# A Minibinder for a Phage-Related Protein: Reading an Interface Through Its Substitutions

The target is a phage-related protein from Pseudomonadota. Every structure and every binding outcome described here was computed, and none was measured.

Target sequence: MSNAPKITINSAVETRTVTTSKGLPKAIYSQRATLETEAMRIQIEVECDGPDKGYPVGTVKEWDLVTDLVPGRFGVELARRMTLVDPQAGKAPQRQAA

Starting binder sequence: SEFERARRRAIRFLRSNGFEVAEKPDGRLAARPKDPSSGLYPLAATPEQPRENGILIILVNLRRREYIMILVTAEGERPYFGRLPQ

Modelled complex:
């Protein structure tokens, strides 16, 4: 019924190193991606857990925004990692088949 | 920086629209309505920043199954409307 935001993966996994608050190095792995809705199309980054954990370039996913609403100390917050699911082309009006 | 200006604009925007804002230890923003009966869930974006040097704010209304995405940059706010799946 609704249009979930669409995510298209535009790059291989890219690595950058940041320094933690304790002064230790930490690697951040991410892919450049396009977030698209009916009304907007913007470039974002999608973080992943390692150099081998990204999606192939050209992969199309949907952002499961509701799943990423999590409880926090201040209120409802957005999860740190995006939950991406396969687009349900031909998804019937029914729930996901088990 | 341009990102820092966008971040301050996002905080002002949220506060002007009836939300309390907190800065989390990891640098992200959290927001909540001053009126808890409003049914709105302001989610200040980023697990990842938009590459346009901005902050993505997401306001979710679970009761109406609607959301508004607002890209906030140093230059202003660009709102986009959508509906939640389910």
């Amino acid at each position: 019924m609704s249009n979930a935001p669409k995510i298209t993966i535009n790059s291989a996994v890219e690595t950058r190193t940041v320094t933690t608050s304790k002064g230790l190095p930490k690697a951040i792995y991410s892919q450049r991606a396009t977030l698209e809705t009916e009304a907007m199309r913007i470039q974002i980054e999608v973080e992943c857990d390692g150099p081998d954990k990204g999606y192939p370039v050209g992969t199309v996913k949907e952002w499961d925004l509701v799943t990423d609403l999590v409880p926090g100390r201040f209120g409802v917050e957005l999860a740190r990692r995006m939950t991406l699911v396969d687009p349900q082309a031909g998804k019937a009006p029914q729930r996901q088949a088990a | 920086s341009e990102f820092e200006r966008a971040r301050r604009r996002a905080i002002r925007f949220l506060r002007s629209n009836g939300f309390e804002v907190a800065e989390k230890p990891d640098g992200r923003l959290a927001a909540r309505p001053k009126d808890p009966s409003s049914g709105l869930y302001p989610l200040a974006a980023t697990p990842e920043q938009p590459r346009e040097n901005g902050i993505l704010i997401i306001l979710v209304n679970l009761r109406r199954r609607e959301y508004i995405m607002i890209l906030v940059t140093a230059e202003g706010e660009r709102p986009y409307f959508g509906r939640l799946p389910q």

## 1. E48R

E48R in the binder was predicted to leave binding to the target as it was, so the starting design remained the current lead. E48, in strand 3, only grazed target residues E45 and E47. In the variant, R48 formed a salt bridge with target E47 but also sat near two like charges, target R16 and R80. Attraction and repulsion may roughly have cancelled. Elsewhere, binder Y80 gained contact with target T37 and E38, while K24 and L43 each lost a contact.

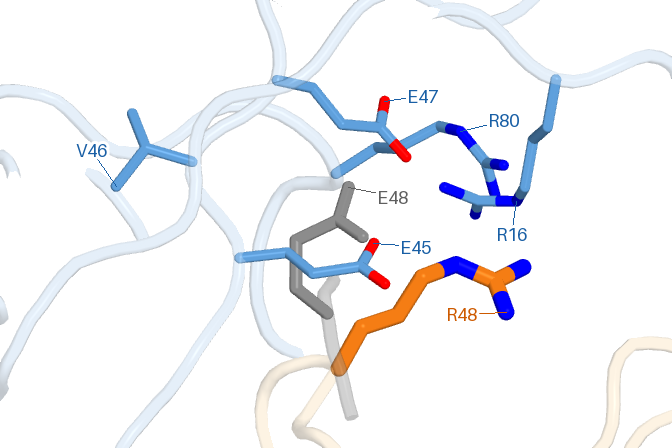
Binder E48R, with the old side chain in gray, the new one in orange and target residues R16, E45, V46, E47 and R80 in blue. Only one of the repeated predictions is pictured each time, with dashes for its possible hydrogen bonds; the description keeps to bonds found in a majority of the models.

## 2. R32V, P42L and E52M

Together, R32V, P42L and E52M left the binder's predicted hold on the target far looser than the current lead's, and none was kept. R32, in strand 2, had hydrogen-bonded through its side chain to the backbone of target F74 and lain against that residue. The loop residues P42 and E52 made only slight contact, with target V76 and I42 respectively. The variant had no reliable modelled placement, so its new contacts cannot be read. Valine cannot make the side-chain hydrogen bond of arginine, a plausible part of the loss, though the three substitutions were not separated.

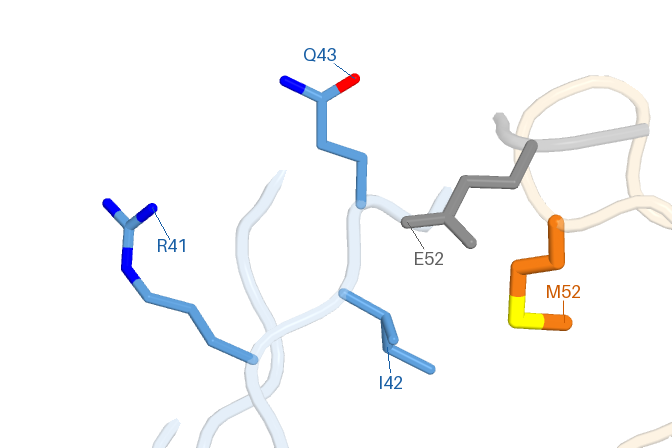
Binder E52M, with target residues R41, I42 and Q43.

## 3. A31V and M69L

Relative to the current lead, the pair A31V and M69L was predicted to bind better, and both substitutions were carried forward. A31, in strand 2, lightly touched target F74 and V76, and V31 did the same. In strand 5, M69 had rested on target P5, M40 and W63, whereas L69 kept only M40. Binder P85 gained contact with target S2. These contacts do not explain the improvement: position 69 lost more than it gained, and the pair was not tested apart.

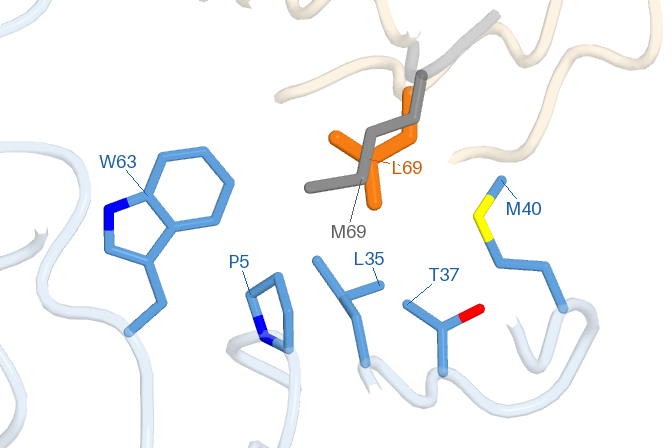
Binder M69L, with target residues P5, L35, T37, M40 and W63.

## 4. A45Y, L56M and G82N

The combination of A45Y, L56M and G82N was predicted to weaken binding to the target severely, and the current lead stood. A45, in strand 3, touched target L78 lightly; L56, in strand 4, lay against target I42; G82, in strand 6, came close to target N3. No dependable pose emerged for the variant. Tyrosine is far bulkier than alanine and may have been hard to accommodate at position 45, but any of the three could have been responsible.

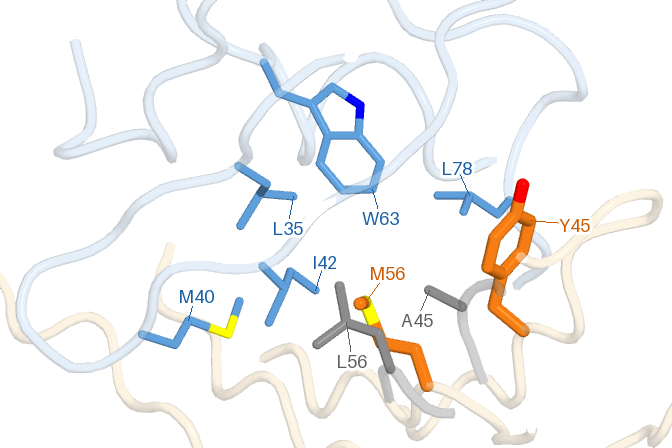
Binder L56M and A45Y, with target residues L35, M40, I42, W63 and L78.

## 5. E48M, F81P and P85S

With E48M, F81P and P85S in place, the binder's predicted hold on the target was as it had been, and the current lead was retained. M48 now lay against target I42, a contact that suits its nonpolar side chain. Against that, P81 lost a faint contact with target N3, S85 touched target S2 less firmly than proline had, and binder L62 moved off target L69. The gain at position 48 may have been offset by these small losses.

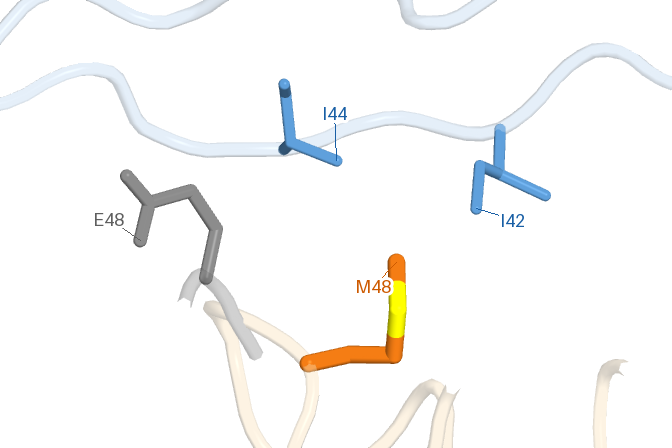
Binder E48M, with the old binder laid onto the new pose and target residues I42 and I44.

## 6. Y67W and G82L

Relative to the current lead, the double variant Y67W and G82L was predicted to bind far worse, and neither substitution was kept. Y67, in strand 5, had made a side-chain hydrogen bond to the backbone of target N3 while its ring lay against target P5 and L65. G82 had only brushed N3. The variant's placement was too uncertain to show what replaced these contacts. Tryptophan is aromatic but larger than tyrosine and lacks its hydroxyl, which may have mattered; the leucine at position 82 cannot be excluded as a cause.

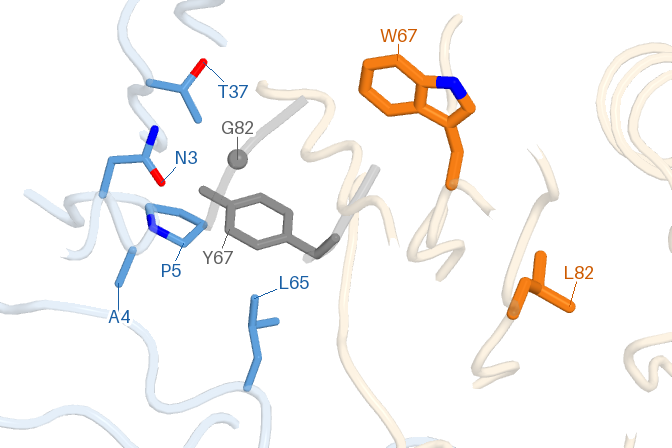
Binder Y67W and G82L, with the variant laid onto the earlier design's pose and target residues N3, A4, P5, T37 and L65.

## 7. P42Q and E48D

P42Q and E48D in the binder were together predicted to leave binding to the target as it was, and the current lead did not change. Q42 kept the same slight contact with target V76 that proline had made. D48 retained the negative charge of glutamate and sat near target E47, a like charge. Binder P85 also lost its contact with target S2. Since both original side chains had touched the target only lightly, little was probably at stake at either position.

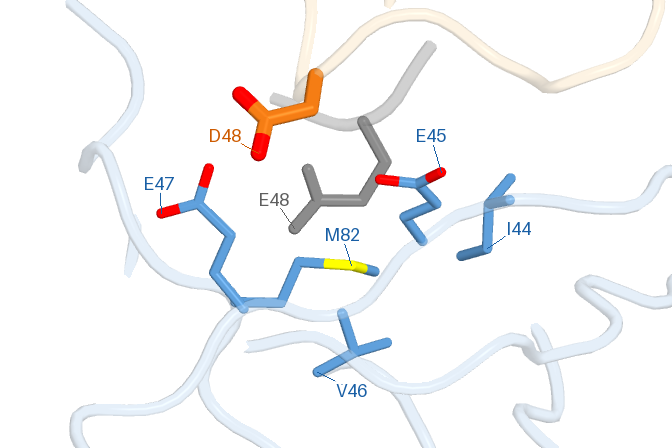
Binder E48D, with target residues I44, E45, V46, E47 and M82.

## 8. R32H, L43I and L69Q

R32H, L43I and L69Q together left the binder's predicted hold on the target much looser than the current lead's, and all three were dropped. Before the change, binder R32 held the backbone of target F74 through its side chain, L43 in strand 3 lay against target L69 and L78, and binder L69 lay against target M40. The variant could not be placed with confidence. Glutamine is a poor match for a nonpolar neighbor such as M40, which may have contributed, but the trial does not isolate it.

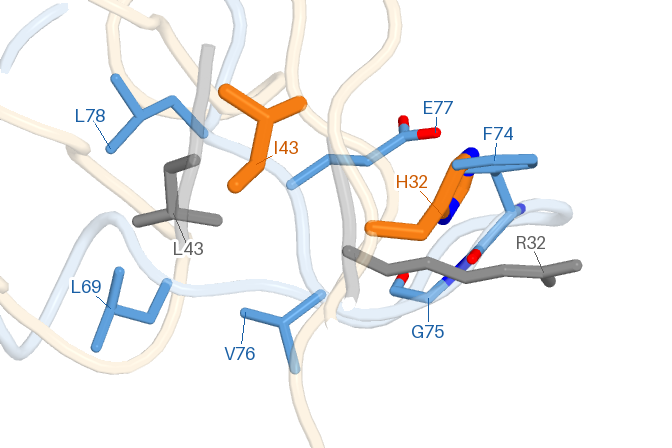
Binder L43I and R32H, with the variant laid onto the earlier design's pose and target residues L69, F74, G75, V76, E77 and L78.

## 9. E48D and L62S

Relative to the current lead, the variant carrying E48D and L62S was predicted to bind about the same, and it was not adopted. D48 lost the faint contacts that glutamate had made with target E45 and E47. In the loop after strand 4, L62 had rested on target V66 and L69; S62 kept V66 but gave up L69. Binder L84 also lost its contact with V66. The smaller, polar serine appeared to be tolerated, perhaps because it preserved part of the original contact.

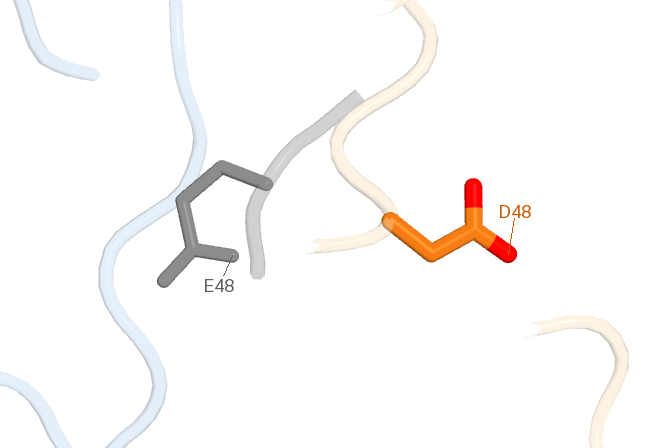
Binder E48D, with the old binder laid onto the new pose and no target residue close enough to be drawn.

## 10. L56A

L56A in the binder was predicted to weaken binding to the target severely, and the current lead was left unchanged. L56 had lain against target I42 from strand 4; A56 made no lasting contact with the target. Binder L71 gained contact with target M40, but this evidently did not compensate in the prediction. Because L56A was the only substitution, the loss can be assigned to it. Alanine was probably too small to fill the nonpolar space that leucine had occupied.

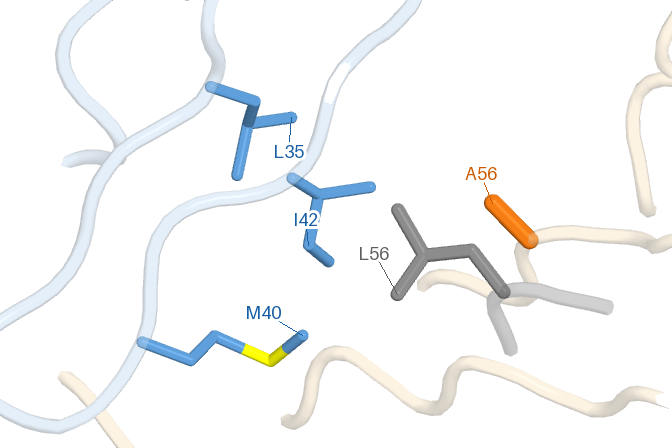
Binder L56A, with target residues L35, M40 and I42.

## 11. F13L, E48Q and Y80H

With F13L, E48Q and Y80H, the binder's predicted hold on the target became tighter than the current lead's, and all three were carried forward. Position 13, in helix 1, had no steady target contact before or after. Q48 kept a light touch on target E45 but lost the one on E47. Y80, in strand 6, had rested on target A39 and M40; H80 lay against T37 and A39 and formed a hydrogen bond with T37. That new polar contact may have helped, although the three substitutions were not tested separately.

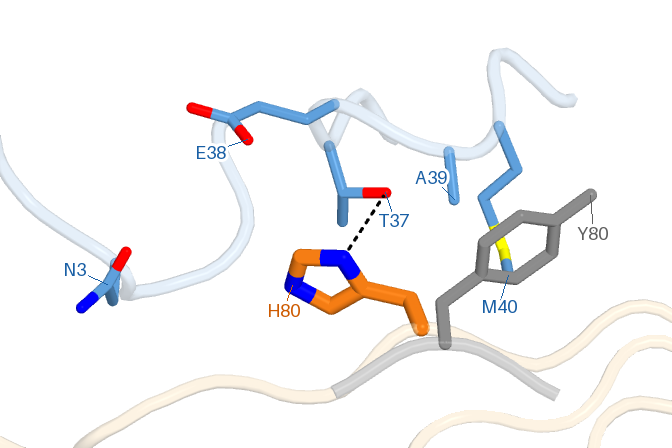
Binder Y80H, with target residues N3, T37, E38, A39 and M40.

## 12. E20N and A30I

Relative to the current lead, E20N combined with A30I was predicted to bind far worse, and neither was kept. E20 in strand 1 and A30 in strand 2 had both lain against target F74, and both replacements lost it. The damage spread: binder A22 also left F74, K24 lost its salt bridge with target E77, and R28 lost its hydrogen bond to the backbone of target L78. Gains by L56, H80 and P85 did not make up for this. Asparagine is shorter than glutamate and may have reached F74 less well, but the two effects cannot be separated.

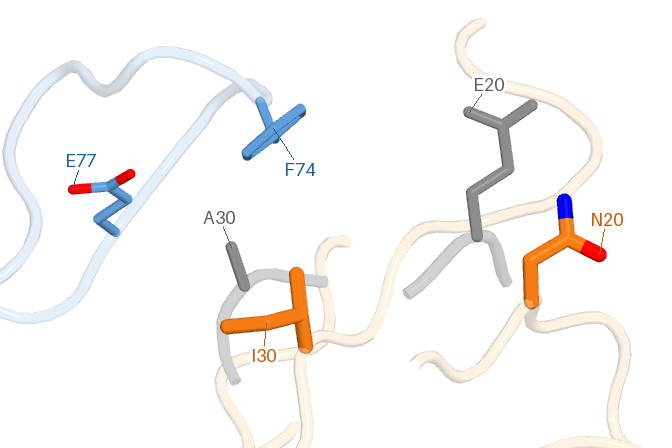
Binder A30I and E20N, with target residues F74 and E77.

## 13. R32K, E52R and L71I

The trio R32K, E52R and L71I was predicted to weaken binding to the target severely, so the current lead stayed in place. Binder R32 still held target F74 by contact and by a side-chain hydrogen bond to its backbone. E52 lightly touched target R41 and I42, and L71, in strand 5, lightly touched M40 and I42. The variant yielded no trustworthy pose. E52R replaced a negative charge with a positive one near target R41, which may have been unfavorable, but the contributions remain unresolved.

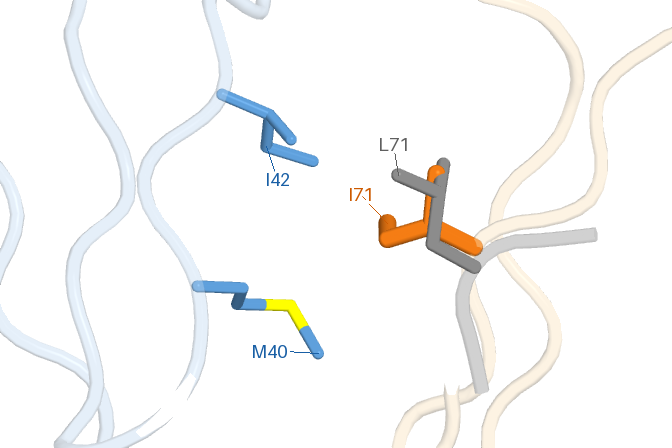
Binder L71I, with target residues M40 and I42.

## 14. K24R, R51N and L62I

K24R, R51N and L62I together left the binder's predicted hold on the target looser than the current lead's, and they were set aside. R24 kept the salt bridge with target E77, as its unchanged charge would allow. N51 exchanged a backbone-to-backbone hydrogen bond with target Q43 for one from its side chain to the same backbone. I62 lost contact with target V66 and L69, and binder L43 moved away from target L69, E77 and L78. This shrinkage of nonpolar contact is a plausible reason for the decline, not a proven one.

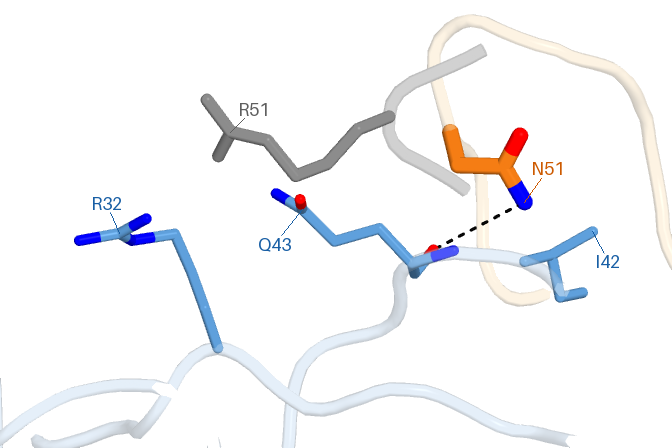
Binder R51N, with target residues R32, I42 and Q43.

## 15. Q48M and Y67V

Relative to the current lead, the double variant Q48M and Y67V was predicted to bind far worse, and it was not adopted. M48 gained contact with target I44. Y67, however, had hydrogen-bonded to the backbone of target N3 and lain against N3, A4, P5 and L65, whereas V67 only skimmed L65. Binder L43 also lost target L69, V76 and E77. Valine has neither a hydroxyl nor an aromatic ring, so Y67V is the likelier cause, though the pair was not split.

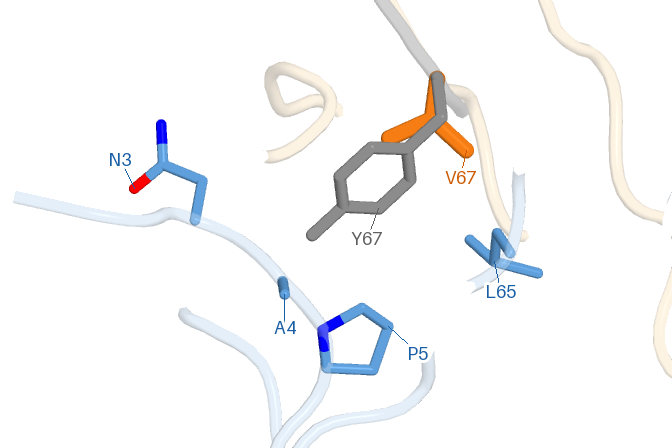
Binder Y67V, with target residues N3, A4, P5 and L65.

## 16. P47R

P47R in the binder was predicted to strengthen binding to the target greatly, and it was carried forward into a new current lead. P47, in strand 3, had made no steady contact. R47 formed a side-chain hydrogen bond to the backbone of target E45 and lay against target L78 and M82. With no other substitution present, the gain belongs to P47R. Arginine probably suited the site because its long side chain combines a nonpolar stem with a polar, charged end. Some contacts were lost elsewhere, including the hydrogen bond from binder R28 to the backbone of L78.

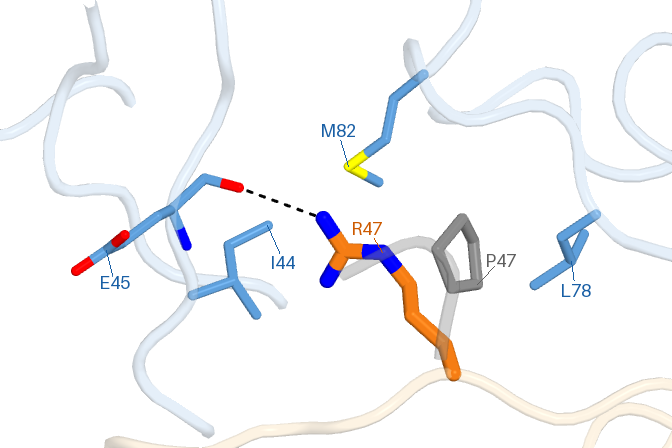
Binder P47R, with the old binder laid onto the new pose and target residues I44, E45, L78 and M82.

## 17. A30L and A45V

With A30L and A45V, the binder's predicted hold on the target was as it had been, and the current lead was kept. L30 stayed against target F74 and added E77. V45 widened its contact from target E77 alone to L69, V76, E77 and L78. Yet binder K24 lost its salt bridge with E77, and binder I58 moved off L78. The loss of that charge pairing may have offset the added nonpolar contact.

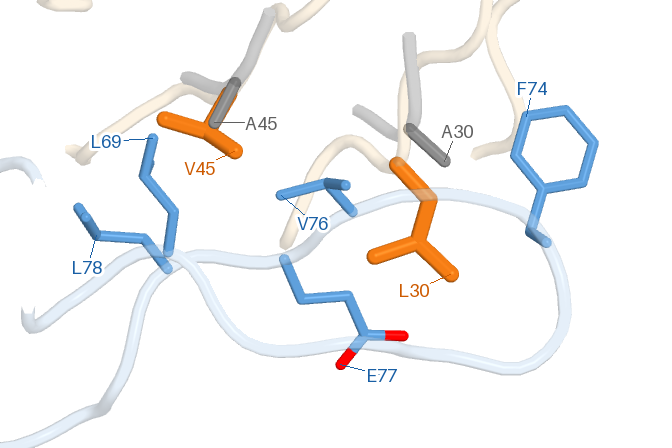
Binder A45V and A30L, with target residues L69, F74, V76, E77 and L78.

## 18. R32K and E52R

Relative to the current lead, the pair R32K and E52R was predicted to bind worse, and neither was retained. K32 still lay against target F74 but no longer hydrogen-bonded to its backbone. R52 lay against target Q43, having lost both the contact with I42 and the hydrogen bond to the backbone of Q43 that glutamate had made. Binder R51 also drew away from target R32 and Q43. Lysine kept the positive charge of arginine, so charge alone was probably not enough at position 32.

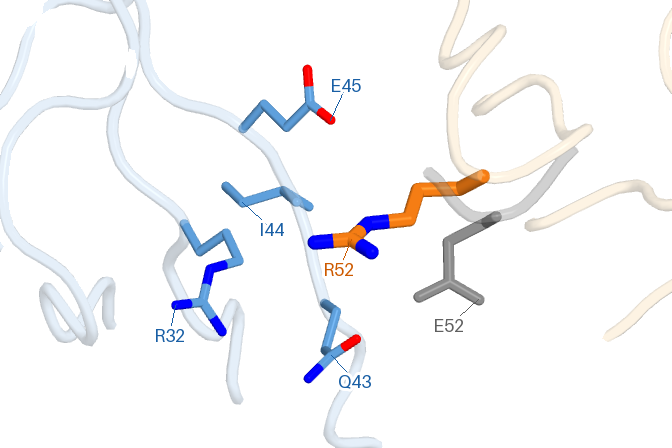
Binder E52R, with the old binder laid onto the new pose and target residues R32, Q43, I44 and E45.

## 19. R51E, E52F and H80Y

The combination of R51E, E52F and H80Y was predicted to weaken binding to the target severely, and it was not kept. R51 had formed a salt bridge with target E45; E51 instead placed a like charge beside it, a probable source of repulsion. F52 touched target Q43 but lost I42 and the hydrogen bond to Q43's backbone. Y80 still lay against target T37 and A39, without histidine's hydrogen bond to T37. The share of each substitution is unknown.

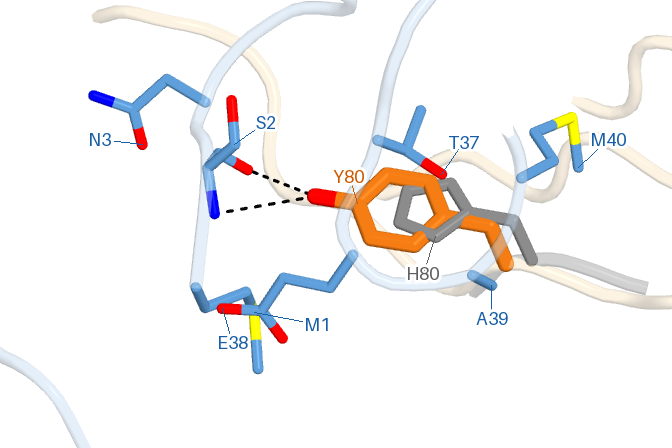
Binder H80Y, with target residues M1, S2, N3, T37, E38, A39 and M40.

## The final design

The overall best was the P47R variant, which also carried F13L, A31V, E48Q, M69L and Y80H. It was predicted to bind far better than the starting design.

Final binder sequence: SEFERARRRAIRLLRSNGFEVAEKPDGRLAVRPKDPSSGLYPLAATRQQPRENGILIILVNLRRREYILILVTAEGERPHFGRLPQ

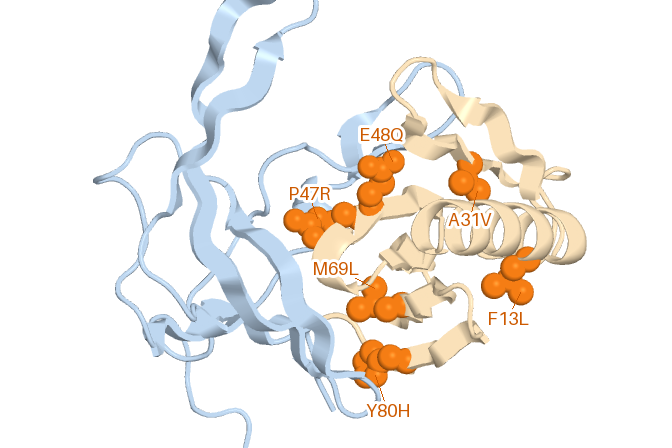
The whole final complex, with the target in pale blue, the binder in pale orange and the side chains that differ from the start as orange spheres.

## What this target wants from a binder

The predictions favor a long arginine at binder position 47, where it can reach the backbone of target E45 and lie against L78 and M82. This is the clearest positive lesson, since P47R was tested alone. The clearest warning is L56A: position 56 needs a nonpolar side chain larger than alanine.

Other preferences are less certain because substitutions came together. Arginine is favored at position 32, facing target F74; valine, histidine and lysine all appeared in weaker variants. Tyrosine is favored at 67, where it combines a ring with a hydrogen bond to the backbone of target N3; tryptophan and valine both accompanied large losses. Histidine at 80 offers a hydrogen bond to target T37. A positive charge at 51 suits target E45, and glutamate at 52 can bond to the backbone of Q43. Leucine at 43 supports the nonpolar contact with target L69 and V76.

Position 48 is permissive: arginine, methionine, aspartate and glutamine each appeared without a predicted loss, so it offers room for adjustment but little leverage. The predictions advise against a negative charge at 51, and for caution in replacing G82, since both variants that did so fell sharply alongside other changes.